Designing a minibinder against an ArsR/SmtB family transcription factor

The binder covers a mostly helical surface of an ArsR/SmtB family transcription factor from Sphingomonas aerolata. Leucine, isoleucine and alanine side chains form a nonpolar patch there, bordered by charged residues and short loops. All structures and changes in binding described here come from computation, not from measurement.

Target: MGYLPPMDRERARAALAALGNATRLDMVELIAKAGDAGALPSALADAVGIPRNLLGAHLLVLEKSGIVTAERQGRNRICRIDAPTLSALAEFIEEYSRASDVRQDP

Starting binder, 79 residues: SEEEERRAFDELLSFVRSIKESGGPSSPEGFREALSILREAAKTSSKKMRIYIELAIIILAILFIFPDFPFRPLSDILS

At the start, the binder's third helix lies across the patch, with its second helix and a loop contacting the sides. Each candidate carries several substitutions, always in the binder, and is compared with the current lead, initially the starting design. Because substitutions come together, none can take sole credit or blame.

1. L55T, I57L, I58F and A61Y are predicted to weaken binding greatly. All lie in the third helix, where the original residues touch target Val28, Glu29, Leu86, Leu89, Ala90 and Ile93. The variant cannot be placed reliably, so its contacts are unknown. Two new aromatic rings may crowd the patch, while threonine offers less nonpolar surface than leucine.

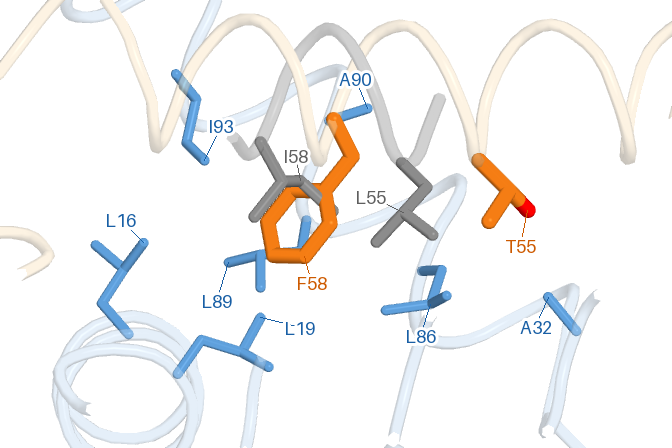
I58F and L55T near target Leu19, Ala32, Leu86, Leu89 and Ile93, with old side chains in gray, new ones in orange and target residues in blue. Only one of the repeated predictions is pictured each time, with dashes for its possible hydrogen bonds; a bond that most other predictions lack is treated as absent in the text.

2. With P28S, R39H, Y52W and F71R, predicted binding is essentially unchanged. In the second helix, His39 trades a salt bridge to target Glu94 for a hydrogen bond to Glu91. Binder Trp52 rests more fully against target Ala32 and Lys33, but the binder's loop loses its contacts with target Leu25. Binder position 28 stays clear of the target. Gains and losses may cancel, and the starting design remains the current lead.

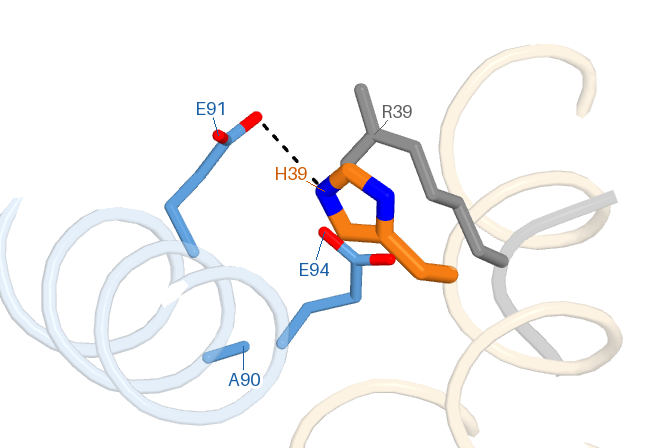
R39H beside target Ala90, Glu91 and Glu94.

3. The candidate with E54K, A61L, I62Y and F69Y is expected to be a much weaker binder. In the current lead, Glu54 hydrogen-bonds to target Ser87, while Ala61 and Ile62 meet target Ile93 and Leu19. No dependable pose emerges. Reversing a charge while enlarging two residues on the contact face plausibly spoils the fit.

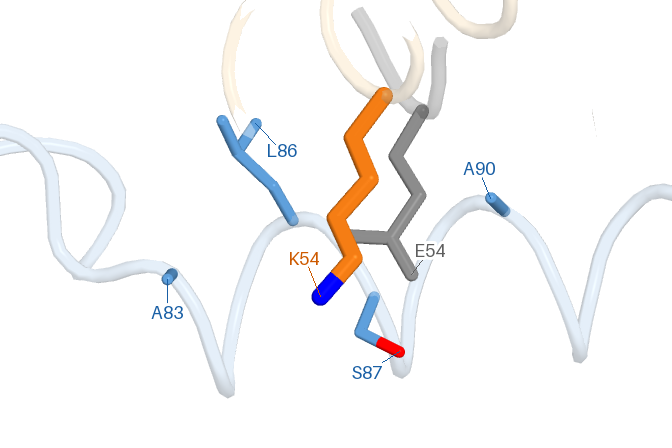
E54K beside target Ala83, Leu86, Ser87 and Ala90.

4. P28Y, F31Y, I51Y and L55K are predicted to impair binding severely. Binder Ile51 had rested on target Ala83 and Leu86, and binder Leu55 on target Val28 and Glu29. Lysine might seem a good partner for that glutamate, but it could also bury a charge against the valine. The pose is too uncertain to check this.

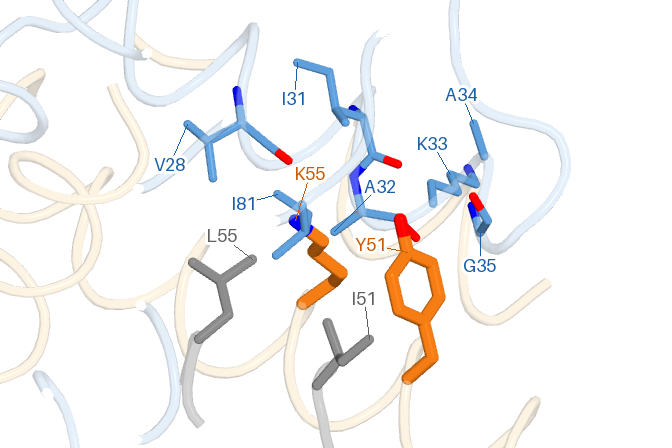
L55K and I51Y, laid onto the earlier design's pose, near target Val28, Ala32, Lys33 and Ile81.

5. L35F, I62L and R72K give what is expected to be a weaker binder. The original residues touch target Ile93, Leu19 and Asp26, respectively. Each substitution keeps its chemical class, yet the model finds no reliable placement, which suggests that shape matters as well as chemistry.

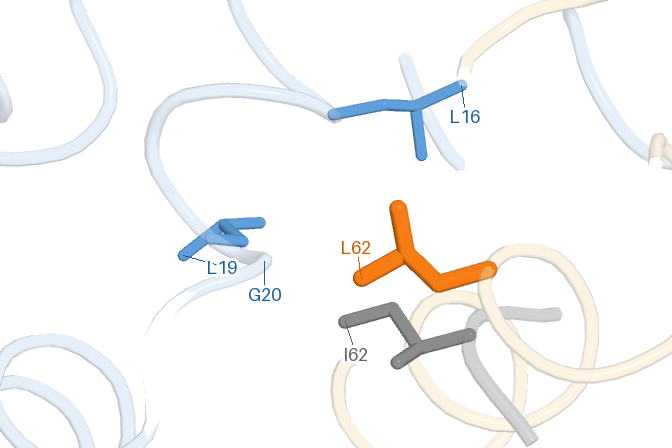
I62L beside target Leu16, Leu19 and Gly20.

6. Together, I51D, F69S, P70W and F71R are predicted to weaken binding sharply. The binder's loop loses Phe69, which covered target Gly20 through Ala22 and Leu25, and aspartate brings charge to a nonpolar contact with target Ala83 and Leu86. Either could explain the uncertain pose. F71R is a less likely cause, since candidate 2 tolerated it.

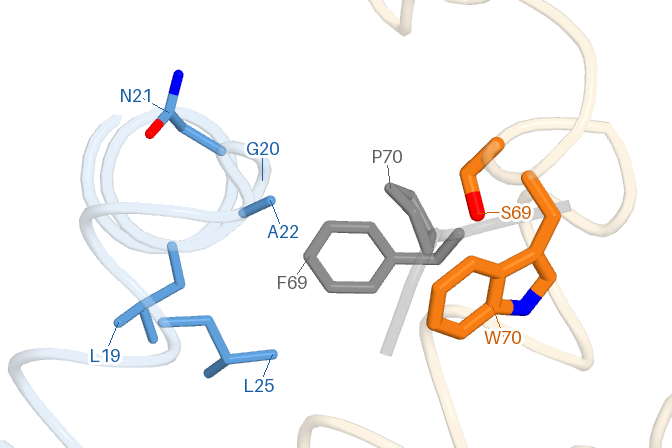
F69S and P70W, laid onto the earlier design's pose, near target Gly20, Asn21, Ala22 and Leu25.

7. E29R, E54D, I57K and I58A are predicted to strengthen binding. Binder Lys57 forms a salt bridge with target Glu94, and Asp54 stays against target Leu86, Ser87 and Ala90, though without the hydrogen bond. Binder Ala58 only grazes the patch, and Arg29 makes no lasting contact. The binder shifts, bringing its Lys20 to target Glu29 and its Ile51 to target Ile81. Shorter side chains may let the helix settle better. This becomes the current lead.

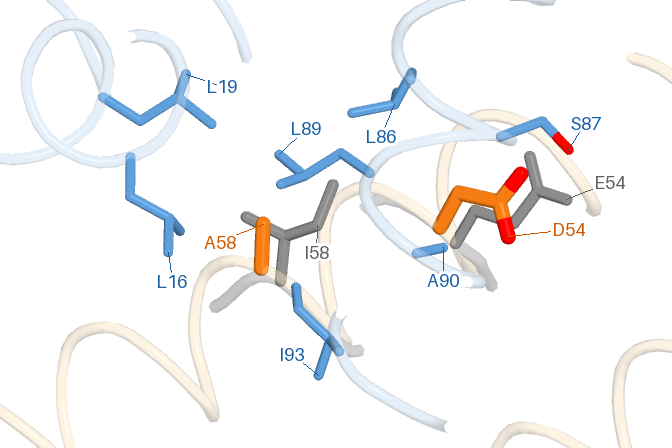
E54D and I58A near target Leu16, Leu19, Leu86, Ser87, Leu89 and Ile93.

8. The combination of F31S, A58G and P70S is expected to make a far weaker binder, and its pose is unresolved. Binder Phe31 had leaned on target Ser97, whereas Ala58 and Pro70 made only glancing contacts. Losing the ring removes packing surface, and glycine may destabilize the third helix.

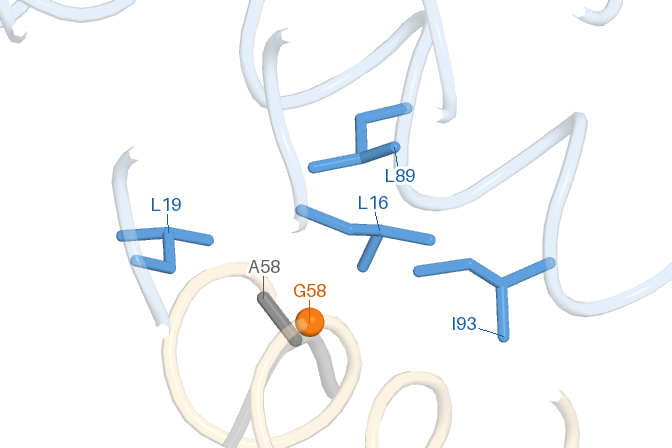
A58G facing target Leu16, Leu19, Leu89 and Ile93.

9. K48R, D54E and A58R are predicted to impair binding heavily, with no trustworthy pose. Binder Lys48 had hydrogen-bonded to the backbone of target Lys33, and D54E merely restores the starting residue. The likeliest problem is binder Arg58, which would push a long, charged side chain toward target Leu16, Leu19, Leu89 and Ile93.

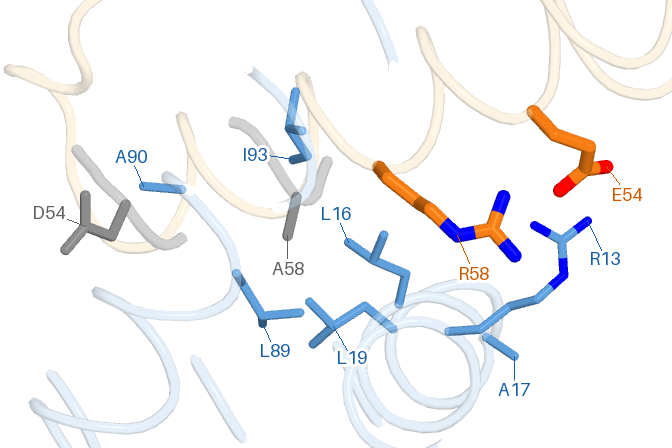
A58R and D54E near target Leu16, Leu19, Leu89, Ala90 and Ile93.

10. K20Y, S36E, D54I and K57A are predicted to weaken binding considerably. They remove the lysines that paired with target Glu29 and Glu94, and put a branched side chain beside target Leu86 and Ser87. The variant's placement is uncertain, but losing salt bridges on both flanks is a reasonable explanation.

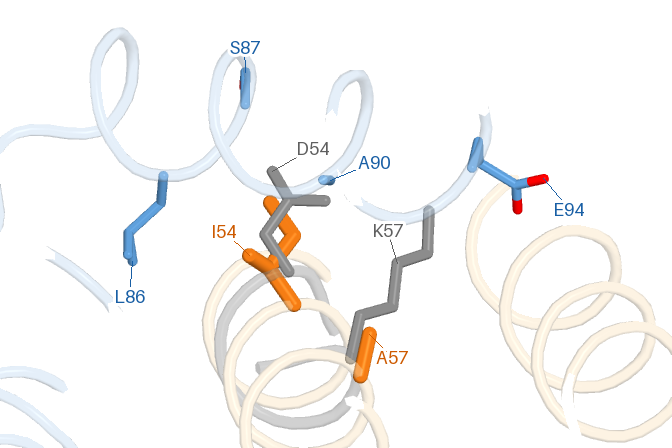
D54I and K57A near target Leu86, Ser87, Ala90 and Glu94.

11. With A42R, K48R and Y52Q, the design is expected to be a stronger binder. Binder Arg42 reaches target Ser87 with a new hydrogen bond. Binder Gln52 bonds to the backbone of target Ala32, replacing tyrosine's bond to target Glu29. These polar contacts apparently outweigh the contacts that binder positions 48 and 9 lose with target Lys33. All three substitutions enter the current lead.

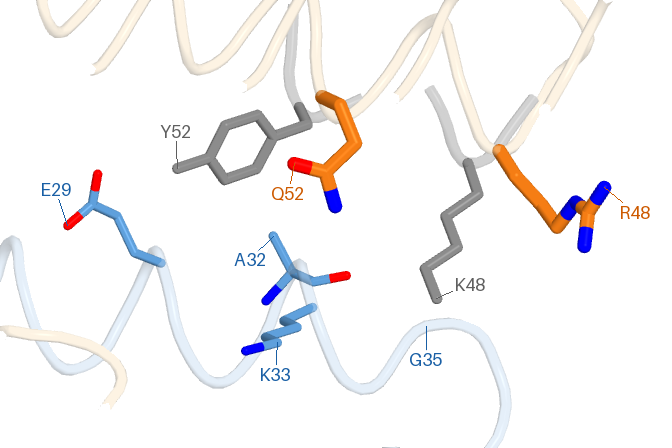
Y52Q and K48R near target Glu29, Ala32, Lys33 and Gly35.

12. R6N, S45A, I65L and F71E are predicted to improve binding. In the first helix, Asn6 hydrogen-bonds to the backbone of target Lys33, and Phe9 settles against target Glu29, Ala32 and Lys33. Binder Leu65 now meets target Tyr96, while Ala45 and Glu71 make no steady contact. The new packing seems to compensate for losses that include the bonds from binder Lys20 and Arg42. This candidate takes over as the current lead.

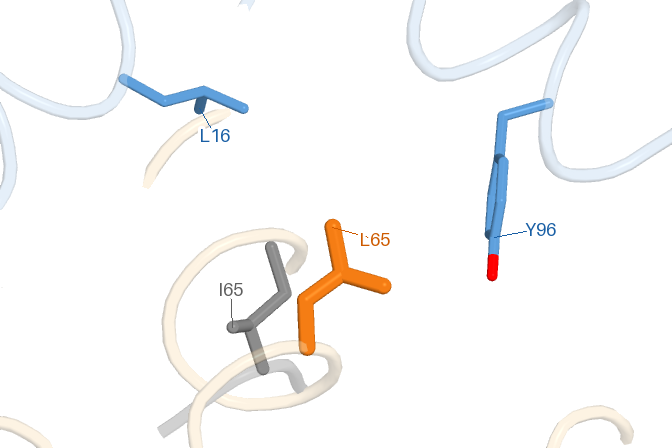
I65L with target Leu16 and Tyr96.

13. R32K, I59F and F69T are predicted to weaken binding. Binder Lys32 keeps the salt bridge to target Asp101 but packs less against it, and Phe59 still touches target Leu25. Binder Thr69 gives up the ring's contacts with target Gly20, Asn21 and Leu25, probably because it is too short to span them.

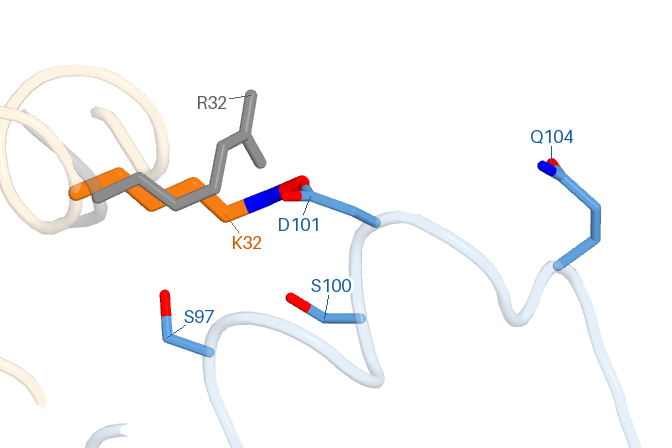
R32K near target Ser97, Ser100, Asp101 and Gln104.

14. The candidate carrying N6K, A34G and K57R is expected to be a weaker binder. Binder Arg57 pairs with both target Glu91 and Glu94, but Lys6 loses the backbone hydrogen bond, and binder Phe9 and Asp10 lose contacts too. A loosened first helix, perhaps with a glycine-weakened second helix, may cost more than the extra salt bridges return.

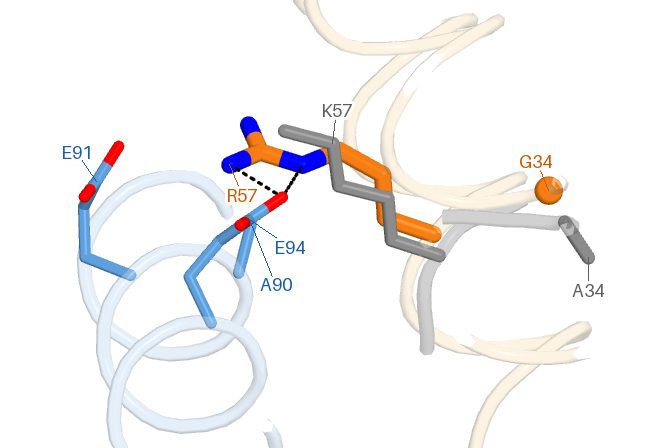
K57R and A34G, with target Ala90, Glu91 and Glu94.

15. F9L, L35V, L55F and L78Y are predicted to impair binding markedly. Binder Phe55 adds contact with target Leu25, but the pose shifts. Binder Leu9 and Tyr78 lose touch with the target, Val35 moves from target Ile93 to Glu94, and Asn6 lets go of target Lys33. One larger central contact seems a poor trade for several around the rim.

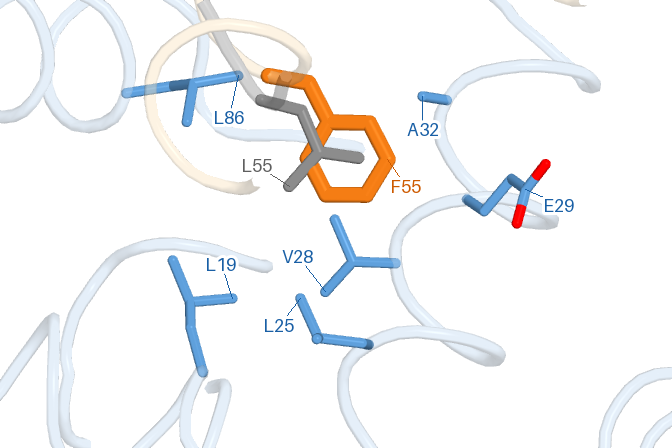
L55F near target Leu25, Val28, Glu29, Ala32 and Leu86.

16. L13A, R48M, L55Y and A58P yield what is expected to be a much weaker binder. Binder Tyr55 hydrogen-bonds to the backbone of target Leu25, and Pro58 touches target Leu19 and Leu89. However, binder Ala13 recedes from target Glu29, and both Asn6 and position 48 lose the hydrogen bonds they make to target Lys33 in the current lead. Proline may also distort the third helix.

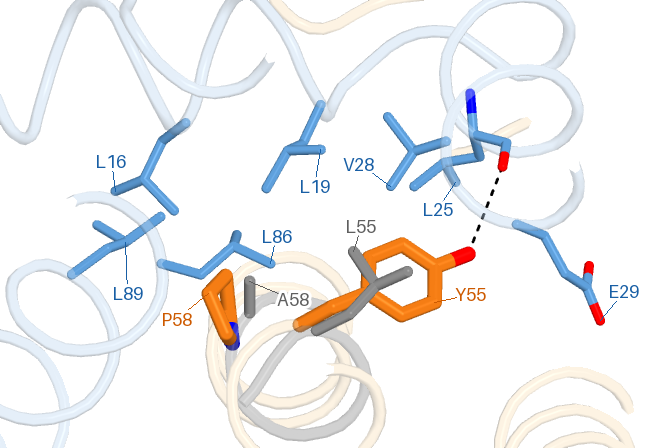
L55Y and A58P near target Leu19, Leu25, Val28, Leu86 and Leu89.

The best design is candidate 12, which accumulates the substitutions of candidates 7, 11 and 12. It is predicted to bind far more strongly than the starting design, and its interface is modelled with confidence.

Final binder: SEEEENRAFDELLSFVRSIKESGGPSSPRGFREALSILREARKTASKRMRIQIDLAKAILAILFLFPDFPERPLSDILS

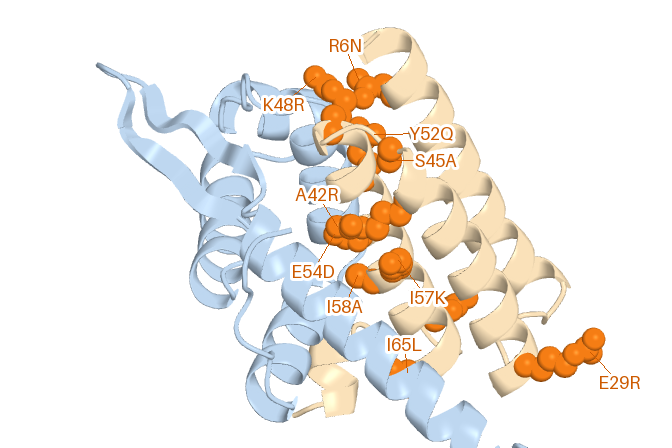
The final complex, with the target in pale blue, the binder in pale orange and side chains that differ from the start as orange spheres.

The predictions favor a third helix with modestly sized side chains over the target's nonpolar patch. Binder Ile51, Leu55, Ile59, Ala61, Ile62 and Leu65 cover target residues including Ile81, Val28, Leu25, Ile93, Leu19 and Tyr96, alongside a short Asp54 and a small Ala58. Binder Phe9, Phe31, Leu35, Phe69, Leu74 and Leu78 extend the packing outward.

At the rim, the predictions favor basic residues facing the target's acids: binder Arg17, Arg32 and Lys47 pair with target Glu29, Asp101 and Asp36, and binder Arg39 and Lys57 with target Glu94. Binder Asp10 pairs with target Lys33, while Asn6, Arg48 and Gln52 hydrogen-bond to the backbone of target Ala32 and Lys33.

They disfavor replacing binder Leu55 or Phe69, putting an aromatic, charged or helix-breaking residue at binder position 58, and loosening the first helix from the target. These cautions are inferred from grouped substitutions, so each is a pattern to test further.